The nanobody in this study covered a largely helical surface of a Stage 0 sporulation protein A homolog from Eubacteriales. Leucine, alanine and phenylalanine side chains formed a hydrophobic patch there, bordered by glutamates and by a loop leading into another helix.

The target sequence, possibly one domain of the protein: MLTIGICDDRPLPRQLLEAFIHLYEEEKDLLFDIHQFGSGEELLEEVNQRGMIFDLLFLDNSMKKLTGLETAKQIRQSASMSVCSIVFVTSADDHDQFRQVQPLHVVCKPGTKEIMDVILERVLVKKGLWSA

The starting nanobody: QVQLVESGGGLVQAGGSLRLSCAASGSTSSISVMGWYRQAPGKQRDFLAVISNKGSTGYADSVKGRFTISRDNAKNTAYLQMNSLKVEDTAVYYCAAYTEYSGFEPYWGQGTQVTVSS

In silico complex, binder last:
């Protein structure tokens, strides 16, 4: 079961992203453990103080205090989060700045169920391909 | 461009039922997902249900079992059947449409008021 975090300081984008994940859950007969966070600080508290481990994080970059990039840099400092896939949810065309948090899959401009399905499939394959 | 028009809102007594409709017009062939949301006075907009063009559905836990989303692709219309209505279901109900190109920012309707009286 994948553990997924959604971090955006705007509630509606978090709700909409979770809705797309629910469509995938029903279509594939899967169950994910989905958590929403209203700030990078809240997410980091769960990781650092409560020991929460995420397989996949969706981060908005334009958050008020910590940006998504700043949050991801701190996530990458945790050894327990070394295999976490990070997806930035952005409309910006310049994505080069996000490469510094180590090979994250391509930050995409999600807009379709098809794009969301591809992201989820990539993470599931990554987790399942290491089964030796 | 996509335009959405909600209808079917109104006043209903607790325990009653209501069916909302959302008709899409414009560039409707690009719509992959339609959904319903609501916003009560002073509250944030809440997710209720989504339906894909393949018929898969997702529901918020708060309405699962009481609300049913359906879709007529030929008419580009989504429906929300609401049963066992409670006073706390009182809100403005919004239709959303997600296209192949819109991202997480859907097209929104103007909303339709649902008022549940005790």
């Amino acid at each position: 079961m994948l553990t997924i975090g959604i971090c955006d300081d705007r509630p509606l984008p978090r709700q909409l992203l979770e809705a797309f994940i629910h469509l995938y859950e029903e279509e594939k007969d899967l169950l994910f453990d989905i958590h929403q966070f209203g700030s990078g600080e809240e997410l980091l508290e769960e990781v650092n103080q409560r020991g929460m481990i995420f397989d996949l994080l969706f981060l908005d970059n334009s958050m008020k205090k910590l940006t998504g990039l700043e949050t991801a840099k701190q996530i990458r400092q945790s050894a327990s989060m070394s295999v976490c896939s990070i997806v930035f949810v952005t409309s910006a065309d310049d994505h080069d700045q996000f490469r510094q948090v180590q090979p994250l899959h391509v930050v995409c401009k999600p807009g379709t169920k098809e794009i969301m399905d591809v992201i989820l499939e990539r993470v599931l394959v990554k987790k399942g391909l290491w089964s030796a | 461009q996509v335009q959405l028009v909600e209808s079917g809102g109104g006043l209903v007594q607790a325990g009653g039922s209501l069916r909302l409709s959302c008709a899409a017009s414009g560039s409707t062939s690009s719509i992959s997902v339609m959904g319903w949301y609501r916003q009560a006075p002073g509250k944030q907009r809440d997710f209720l249900a989504v339906i894909s063009n393949k018929g898969s559905t997702g529901y918020a836990d708060s309405v699962k079992g009481r609300f049913t989303i359906s879709r007529d692709n030929a008419k580009n219309t989504a429906y929300l059947q609401m049963n066992s209505l409670k006073v706390e279901d009182t809100a403005v109900y919004y239709c959303a449409a997600y296209t192949e190109y819109s991202g997480f920012e859907p097209y929104w309707g103007q909303g339709t008021q649902v008022t549940v009286s005790s």

Binding was never measured, and all the structures and outcomes described here were computed. Residues are numbered sequentially along each chain, without an antibody numbering scheme. Every swap was made in the binder, and each design was compared with the parent, the best design up to that point.

At the outset, the binder's framework residues Tyr37 and Phe47 covered the target's Leu12, Gln15, Leu16 and Ala19. Val33 in CDR1 met the target's Phe20, Leu23 and Lys113, CDR2 reached its Glu26 and Glu27, and Tyr98 and Phe104 in CDR3 flanked its Phe20.

## Design 1: Ser102Gln

In silico, the Ser102Gln variant's affinity was on par with the parent's. Neither serine nor the longer glutamine kept a steady contact with the target from this CDR3 position, so the amide apparently had no partner to gain. The swap was not kept.

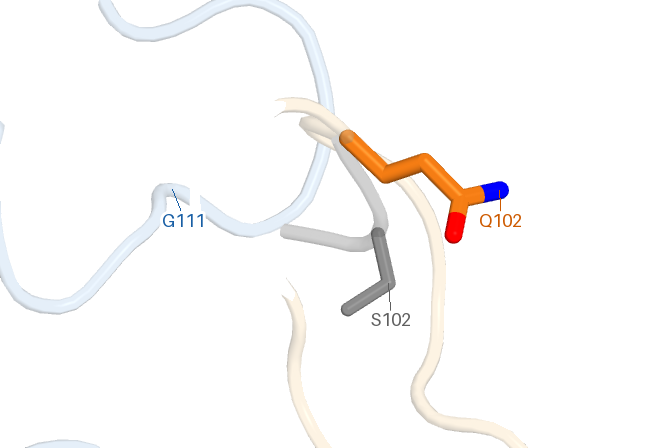
Ser102Gln near the target's Gly111, with the old side chain in gray, the new one in orange and target residues in blue. Only one of the repeated predictions is pictured each time, with dashes for its possible hydrogen bonds; a bond that most other predictions lack is treated as absent in the text.

## Design 2: Gly58Tyr

Carrying Gly58Tyr, the modelled complex appeared more stable than the parent's. Glycine in CDR2 had only grazed the target's His22 and Leu23. Tyrosine laid its ring against the target's Ala19 and His22 and hydrogen-bonded to the histidine. Filling this vacant space probably outweighed the loss of a hydrogen bond from the binder's Ser56 to the target's Glu27. This design became the parent.

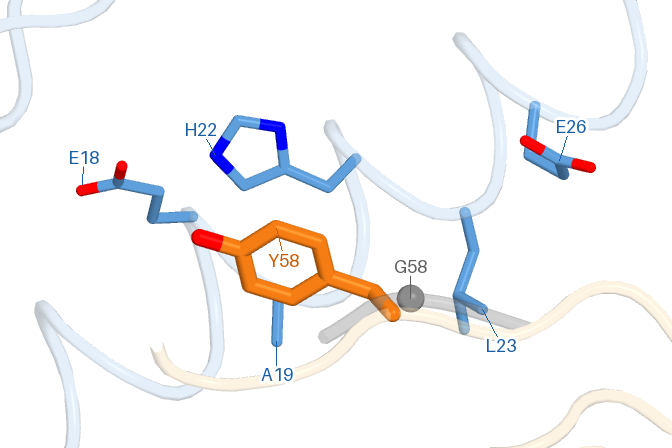
Gly58Tyr with the target's Glu18, Ala19, His22, Leu23 and Glu26.

## Design 3: Phe104Trp

With Phe104Trp in place, predicted binding stayed level. In the parent, this CDR3 phenylalanine nestled among the target's Leu16, Leu17, Phe20, Val89 and Met116, and its backbone hydrogen-bonded to the target's Gly111. Tryptophan kept most of this, traded the target's Leu16 for Val107, and added hydrogen bonds to the backbone of Gly111 and Thr112. The binder's Tyr58, however, lost the target's Ala19. Gains and losses may have cancelled, and the parent stood.

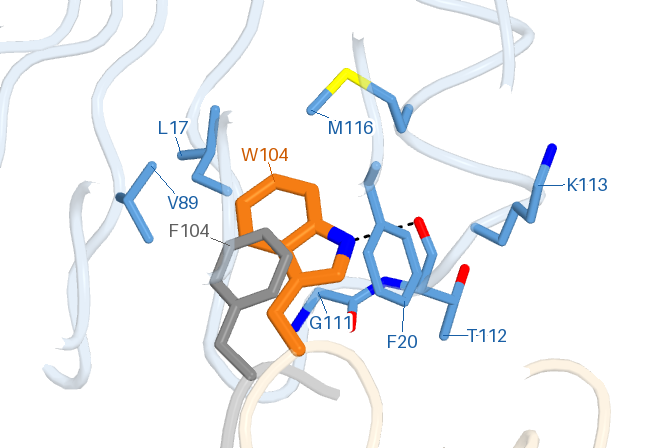
Phe104Trp with the target's Leu17, Phe20, Val89, Gly111, Thr112, Lys113 and Met116.

## Design 4: Tyr98Glu

In silico, the Tyr98Glu variant's affinity declined relative to the parent's. The CDR3 tyrosine had spanned the target's Leu16 and Phe20, whereas glutamate reached only Phe20. A carboxylate is costly to strip of water, and these nonpolar neighbors probably offered little in return. Tyrosine was retained.

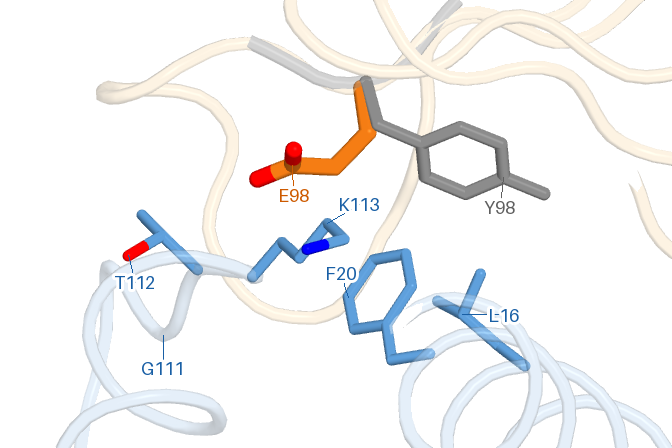
Tyr98Glu with the target's Leu16, Phe20, Gly111, Thr112 and Lys113.

## Design 5: Ser32Thr, Val33Phe and Phe104Met

Carrying Ser32Thr, Val33Phe and Phe104Met, the complex was predicted to be far less stable than the parent's. No reliable binding arrangement emerged, leaving no new contacts to interpret. In the parent, Ser32 of CDR1 had brushed the target's Lys113 and Glu114, while Val33 and Phe104 both met its Phe20. Crowding by a ring at position 33 was one possibility, but no single swap could be blamed. All were discarded.

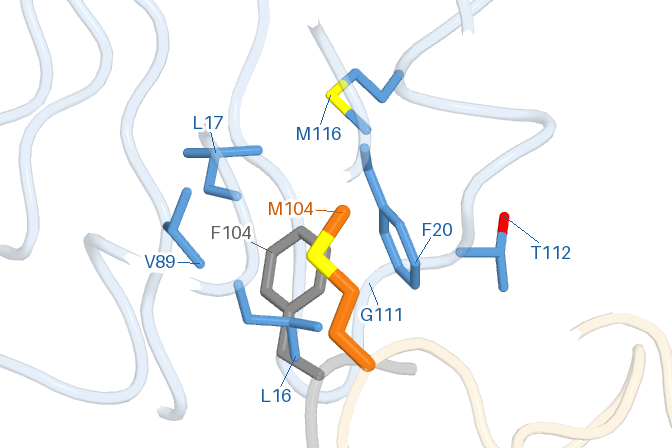
Phe104Met with the target's Leu16, Leu17, Phe20, Val89, Gly111, Thr112 and Met116.

## Design 6: Phe104Gln

With Phe104Gln in place, predicted binding rose sharply. Glutamine gave up the phenylalanine's hydrophobic contacts and backbone hydrogen bond, and merely skimmed the target's Pro110. Elsewhere, the binder's Ser32 gained a hydrogen bond to the target's Glu114, and Ser56 recovered its bond to the target's Glu27.

The local contacts did not explain so large a gain. Possibly, burying either phenylalanine or tryptophan had imposed an awkward fit, and a polar residue let the rest of the binder settle. This design became the parent.

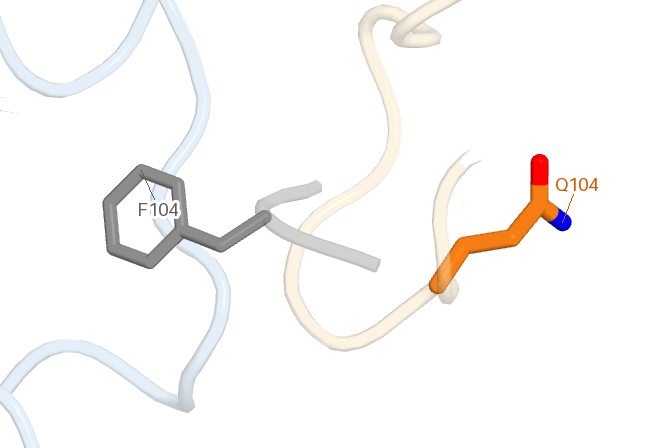
Phe104Gln, with the old binder laid onto the new pose and no target residue close enough to be drawn.

## Design 7: Ser102Lys

In silico, the Ser102Lys variant's affinity fell below the parent's. Serine now lay at the fringe of the target's Cys108, Thr112 and Ile115, and lysine kept only a glancing contact with Thr112. The binder's Ser56 also lost its hold on the target's Glu27. Since glutamine had been tolerated in an earlier parent, charge may have mattered more than length, though the contacts left this open. Serine stayed.

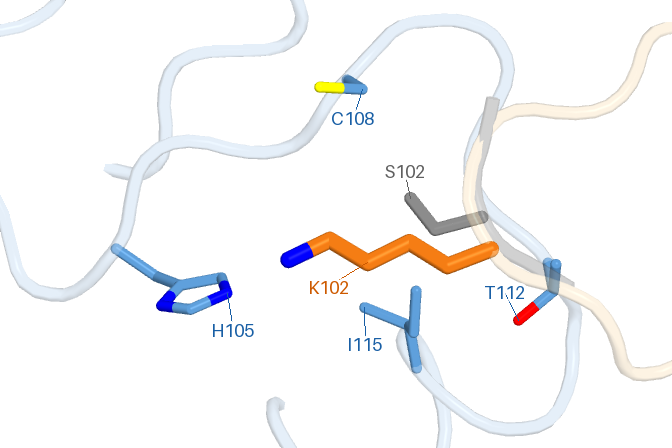
Ser102Lys with the target's His105, Cys108, Thr112 and Ile115.

## Design 8: Ser56Asn

Carrying Ser56Asn, the modelled complex appeared less stable than the parent's. Both residues rested against the target's Glu26 and Glu27, but asparagine did not reproduce the serine's hydrogen bond to Glu27. The nearby Ser52 of CDR2 lost its own bond to that glutamate. The bulkier amide may have disturbed the loop's close approach to the helix, and it was not kept.

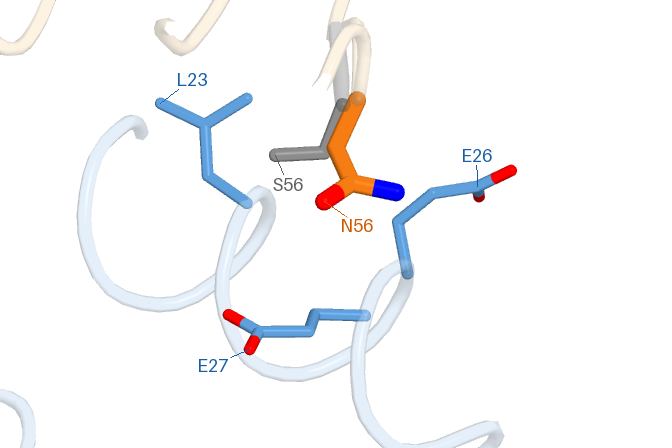
Ser56Asn with the target's Leu23, Glu26 and Glu27.

## Design 9: Ser32Arg

With Ser32Arg in place, predicted binding fell steeply. Arginine replaced the serine's hydrogen bond to the target's Glu114 with a salt bridge. At the same time, the binder's Glu100 lost contact with Glu114, and Ser56 lost its bond to the target's Glu27. Exposed salt bridges often yield little, and accommodating the long side chain may have shifted the binder. The parent was unchanged.

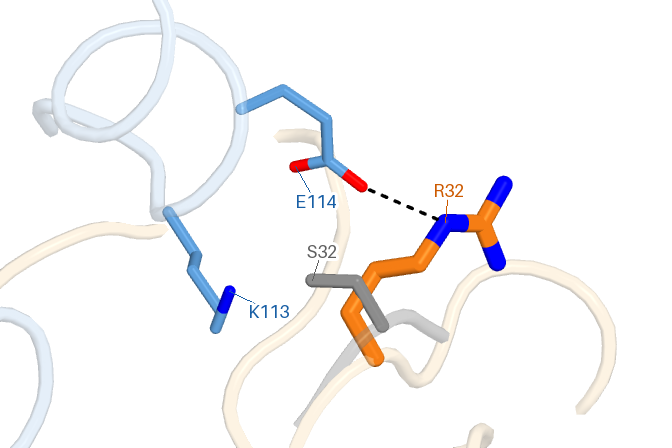
Ser32Arg with the target's Lys113 and Glu114.

## Design 10: Glu105Asp

In silico, the Glu105Asp variant's affinity dropped relative to the parent's. The swap shortened a CDR3 side chain while preserving its charge, and both versions only grazed the target's Pro110. The binder's Ser56 again lost its hydrogen bond to the target's Glu27, but nothing local accounted for the decline. Glutamate was retained.

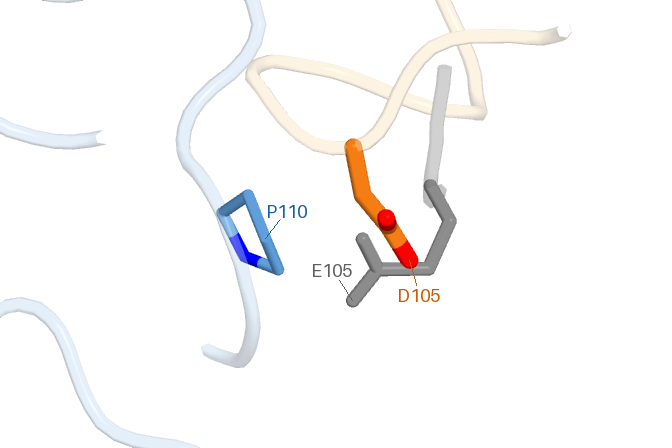
Glu105Asp beside the target's Pro110, with the old binder laid onto the new pose.

## Design 11: Ser56Ala, Tyr98Phe and Glu100Asn

Carrying Ser56Ala, Tyr98Phe and Glu100Asn, the complex was predicted to be more stable than the parent's. Ala56 gave up the hydrogen bond to the target's Glu27 but stayed against Glu26 and Glu27 and also reached Leu23. Phe98 covered the target's Leu16 and Phe20 as tyrosine had. In CDR3, Asn100 remained against the target's Glu114 without the like-charge pairing that Glu100 had brought.

Relief of repulsion and a closer nonpolar fit were both plausible, but no swap was tested alone. The hydrogen bond from position 56 was evidently dispensable in this combination. All three swaps passed into the new parent.

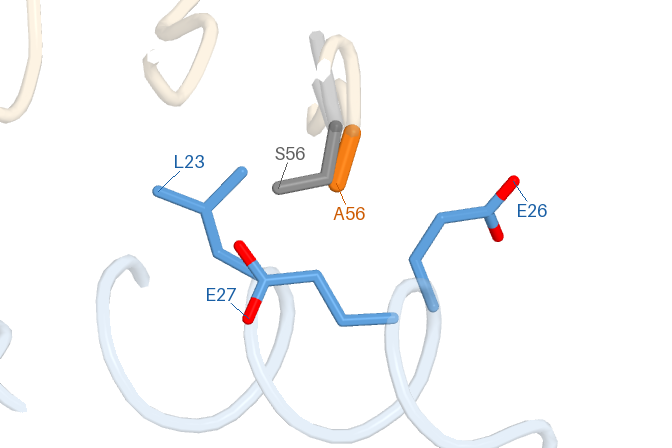
Ser56Ala with the target's Leu23, Glu26 and Glu27.

## Design 12: Gly103Asp

With Gly103Asp in place, predicted binding fell. The CDR3 glycine had skimmed the target's Cys108, Lys109 and Pro110. Aspartate held no lasting contact, even with the lysine. The loop may have needed glycine's small size or backbone freedom, and the swap was dropped.

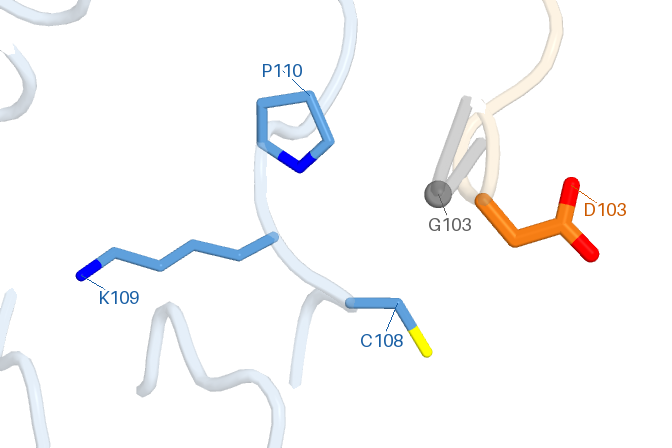
Gly103Asp with the target's Cys108, Lys109 and Pro110.

## Design 13: Phe98Lys

In silico, the Phe98Lys variant's affinity sank far below the parent's. Lysine kept the target's Phe20 and reached Pro110, but abandoned Leu16, as glutamate had. A new backbone hydrogen bond from the binder's Gly103 to the target's Pro110 did not make up the difference. With both charges disfavored, the site appeared to need a nonpolar ring. Phenylalanine stayed.

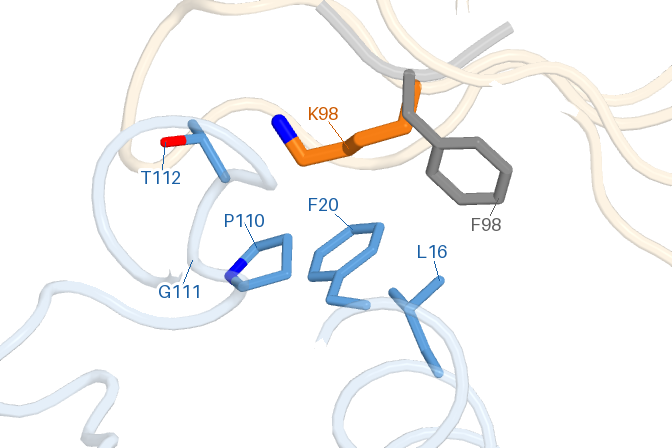
Phe98Lys with the target's Leu16, Phe20, Pro110, Gly111 and Thr112.

## Design 14: Phe98Tyr, Gln104Phe and Glu105Asp

Carrying Phe98Tyr, Gln104Phe and Glu105Asp, the modelled complex appeared much less stable than the parent's. Tyr98 kept the target's Leu16 and Phe20, while Asp105 had no steady partner. Phe104 returned to the target's Leu16, Leu17, Phe20 and Met116, and the binder's Ser32 lost its hydrogen bond to the target's Glu114. The result agreed with the earlier single swaps at positions 104 and 105, although the cost could not be apportioned. None was kept.

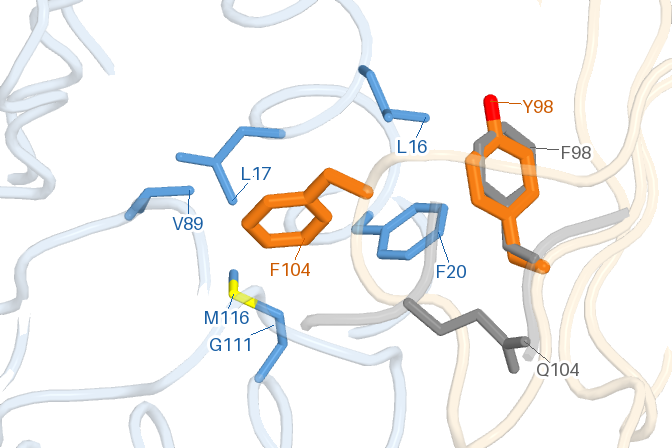
Gln104Phe and Phe98Tyr with the target's Leu16, Leu17, Phe20, Val89, Gly111 and Met116, the old binder laid onto the new pose.

## Design 15: Val33Ile

With Val33Ile in place, predicted binding fell sharply. Isoleucine touched the same target residues as valine: Phe20, Leu23 and Lys113. The framework's Phe47, meanwhile, shifted from the target's Gln15 to Ala19. These modest changes did not explain the size of the loss, but a site too snug for an extra methylene would also fit the outcome of the design containing Phe33. Valine was retained.

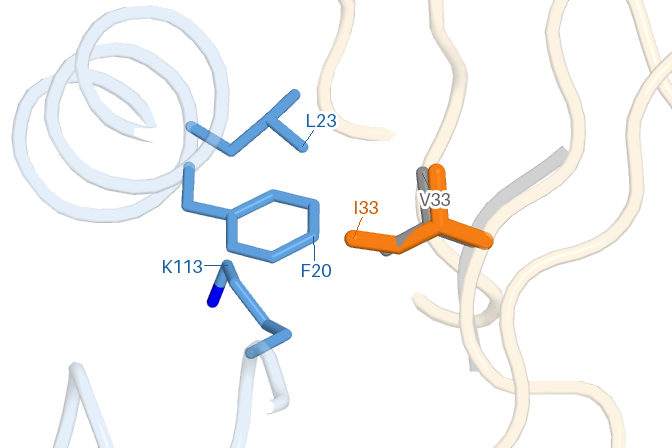
Val33Ile with the target's Phe20, Leu23 and Lys113.

## What the target asked of a binder

The best design overall was design 11, which carried Ser56Ala, Gly58Tyr, Tyr98Phe, Glu100Asn and Phe104Gln. Its interface was modelled with confidence, and its predicted binding was far better than the starting nanobody's.

Its sequence: QVQLVESGGGLVQAGGSLRLSCAASGSTSSISVMGWYRQAPGKQRDFLAVISNKGATYYADSVKGRFTISRDNAKNTAYLQMNSLKVEDTAVYYCAAFTNYSGQEPYWGQGTQVTVSS

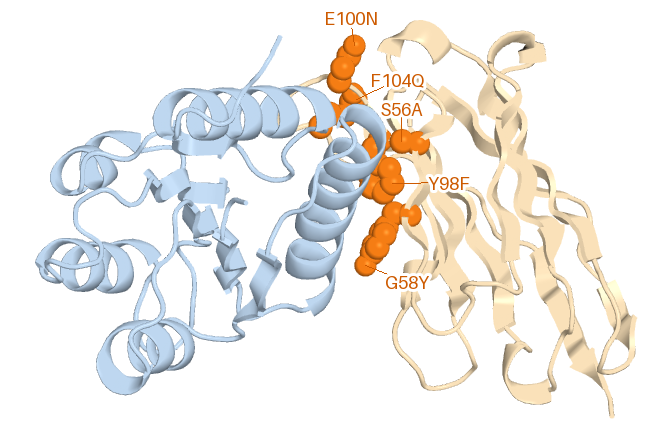
The whole final complex, with the target in pale blue, the binder in pale orange and the side chains that differ from the start as orange spheres.

The predictions favored a closely fitted nonpolar center: valine at binder position 33 against the target's Phe20 and Leu23, an aromatic ring at 98 across its Leu16 and Phe20, and tyrosine at 58 against its Ala19 and His22. The binder's Tyr37, Phe47 and Val50 extended this surface but were never varied.

At the acidic rim, the predictions favored small, neutral binder residues, with serine at 32 for the target's Glu114 and serine or alanine at 56 beside its Glu27. Asn100, like Ala56 and Phe98, was supported only in combination. In the rest of CDR3, they favored glutamine over a buried ring at 104, along with the original Ser102, Gly103 and Glu105.

They disfavored charge at binder position 98, lysine at 102, aspartate at 103 or 105, and the larger side chains tried at 32, 33 and 56. On this surface, neither an added salt bridge nor more extensive hydrophobic contact guaranteed better predicted binding.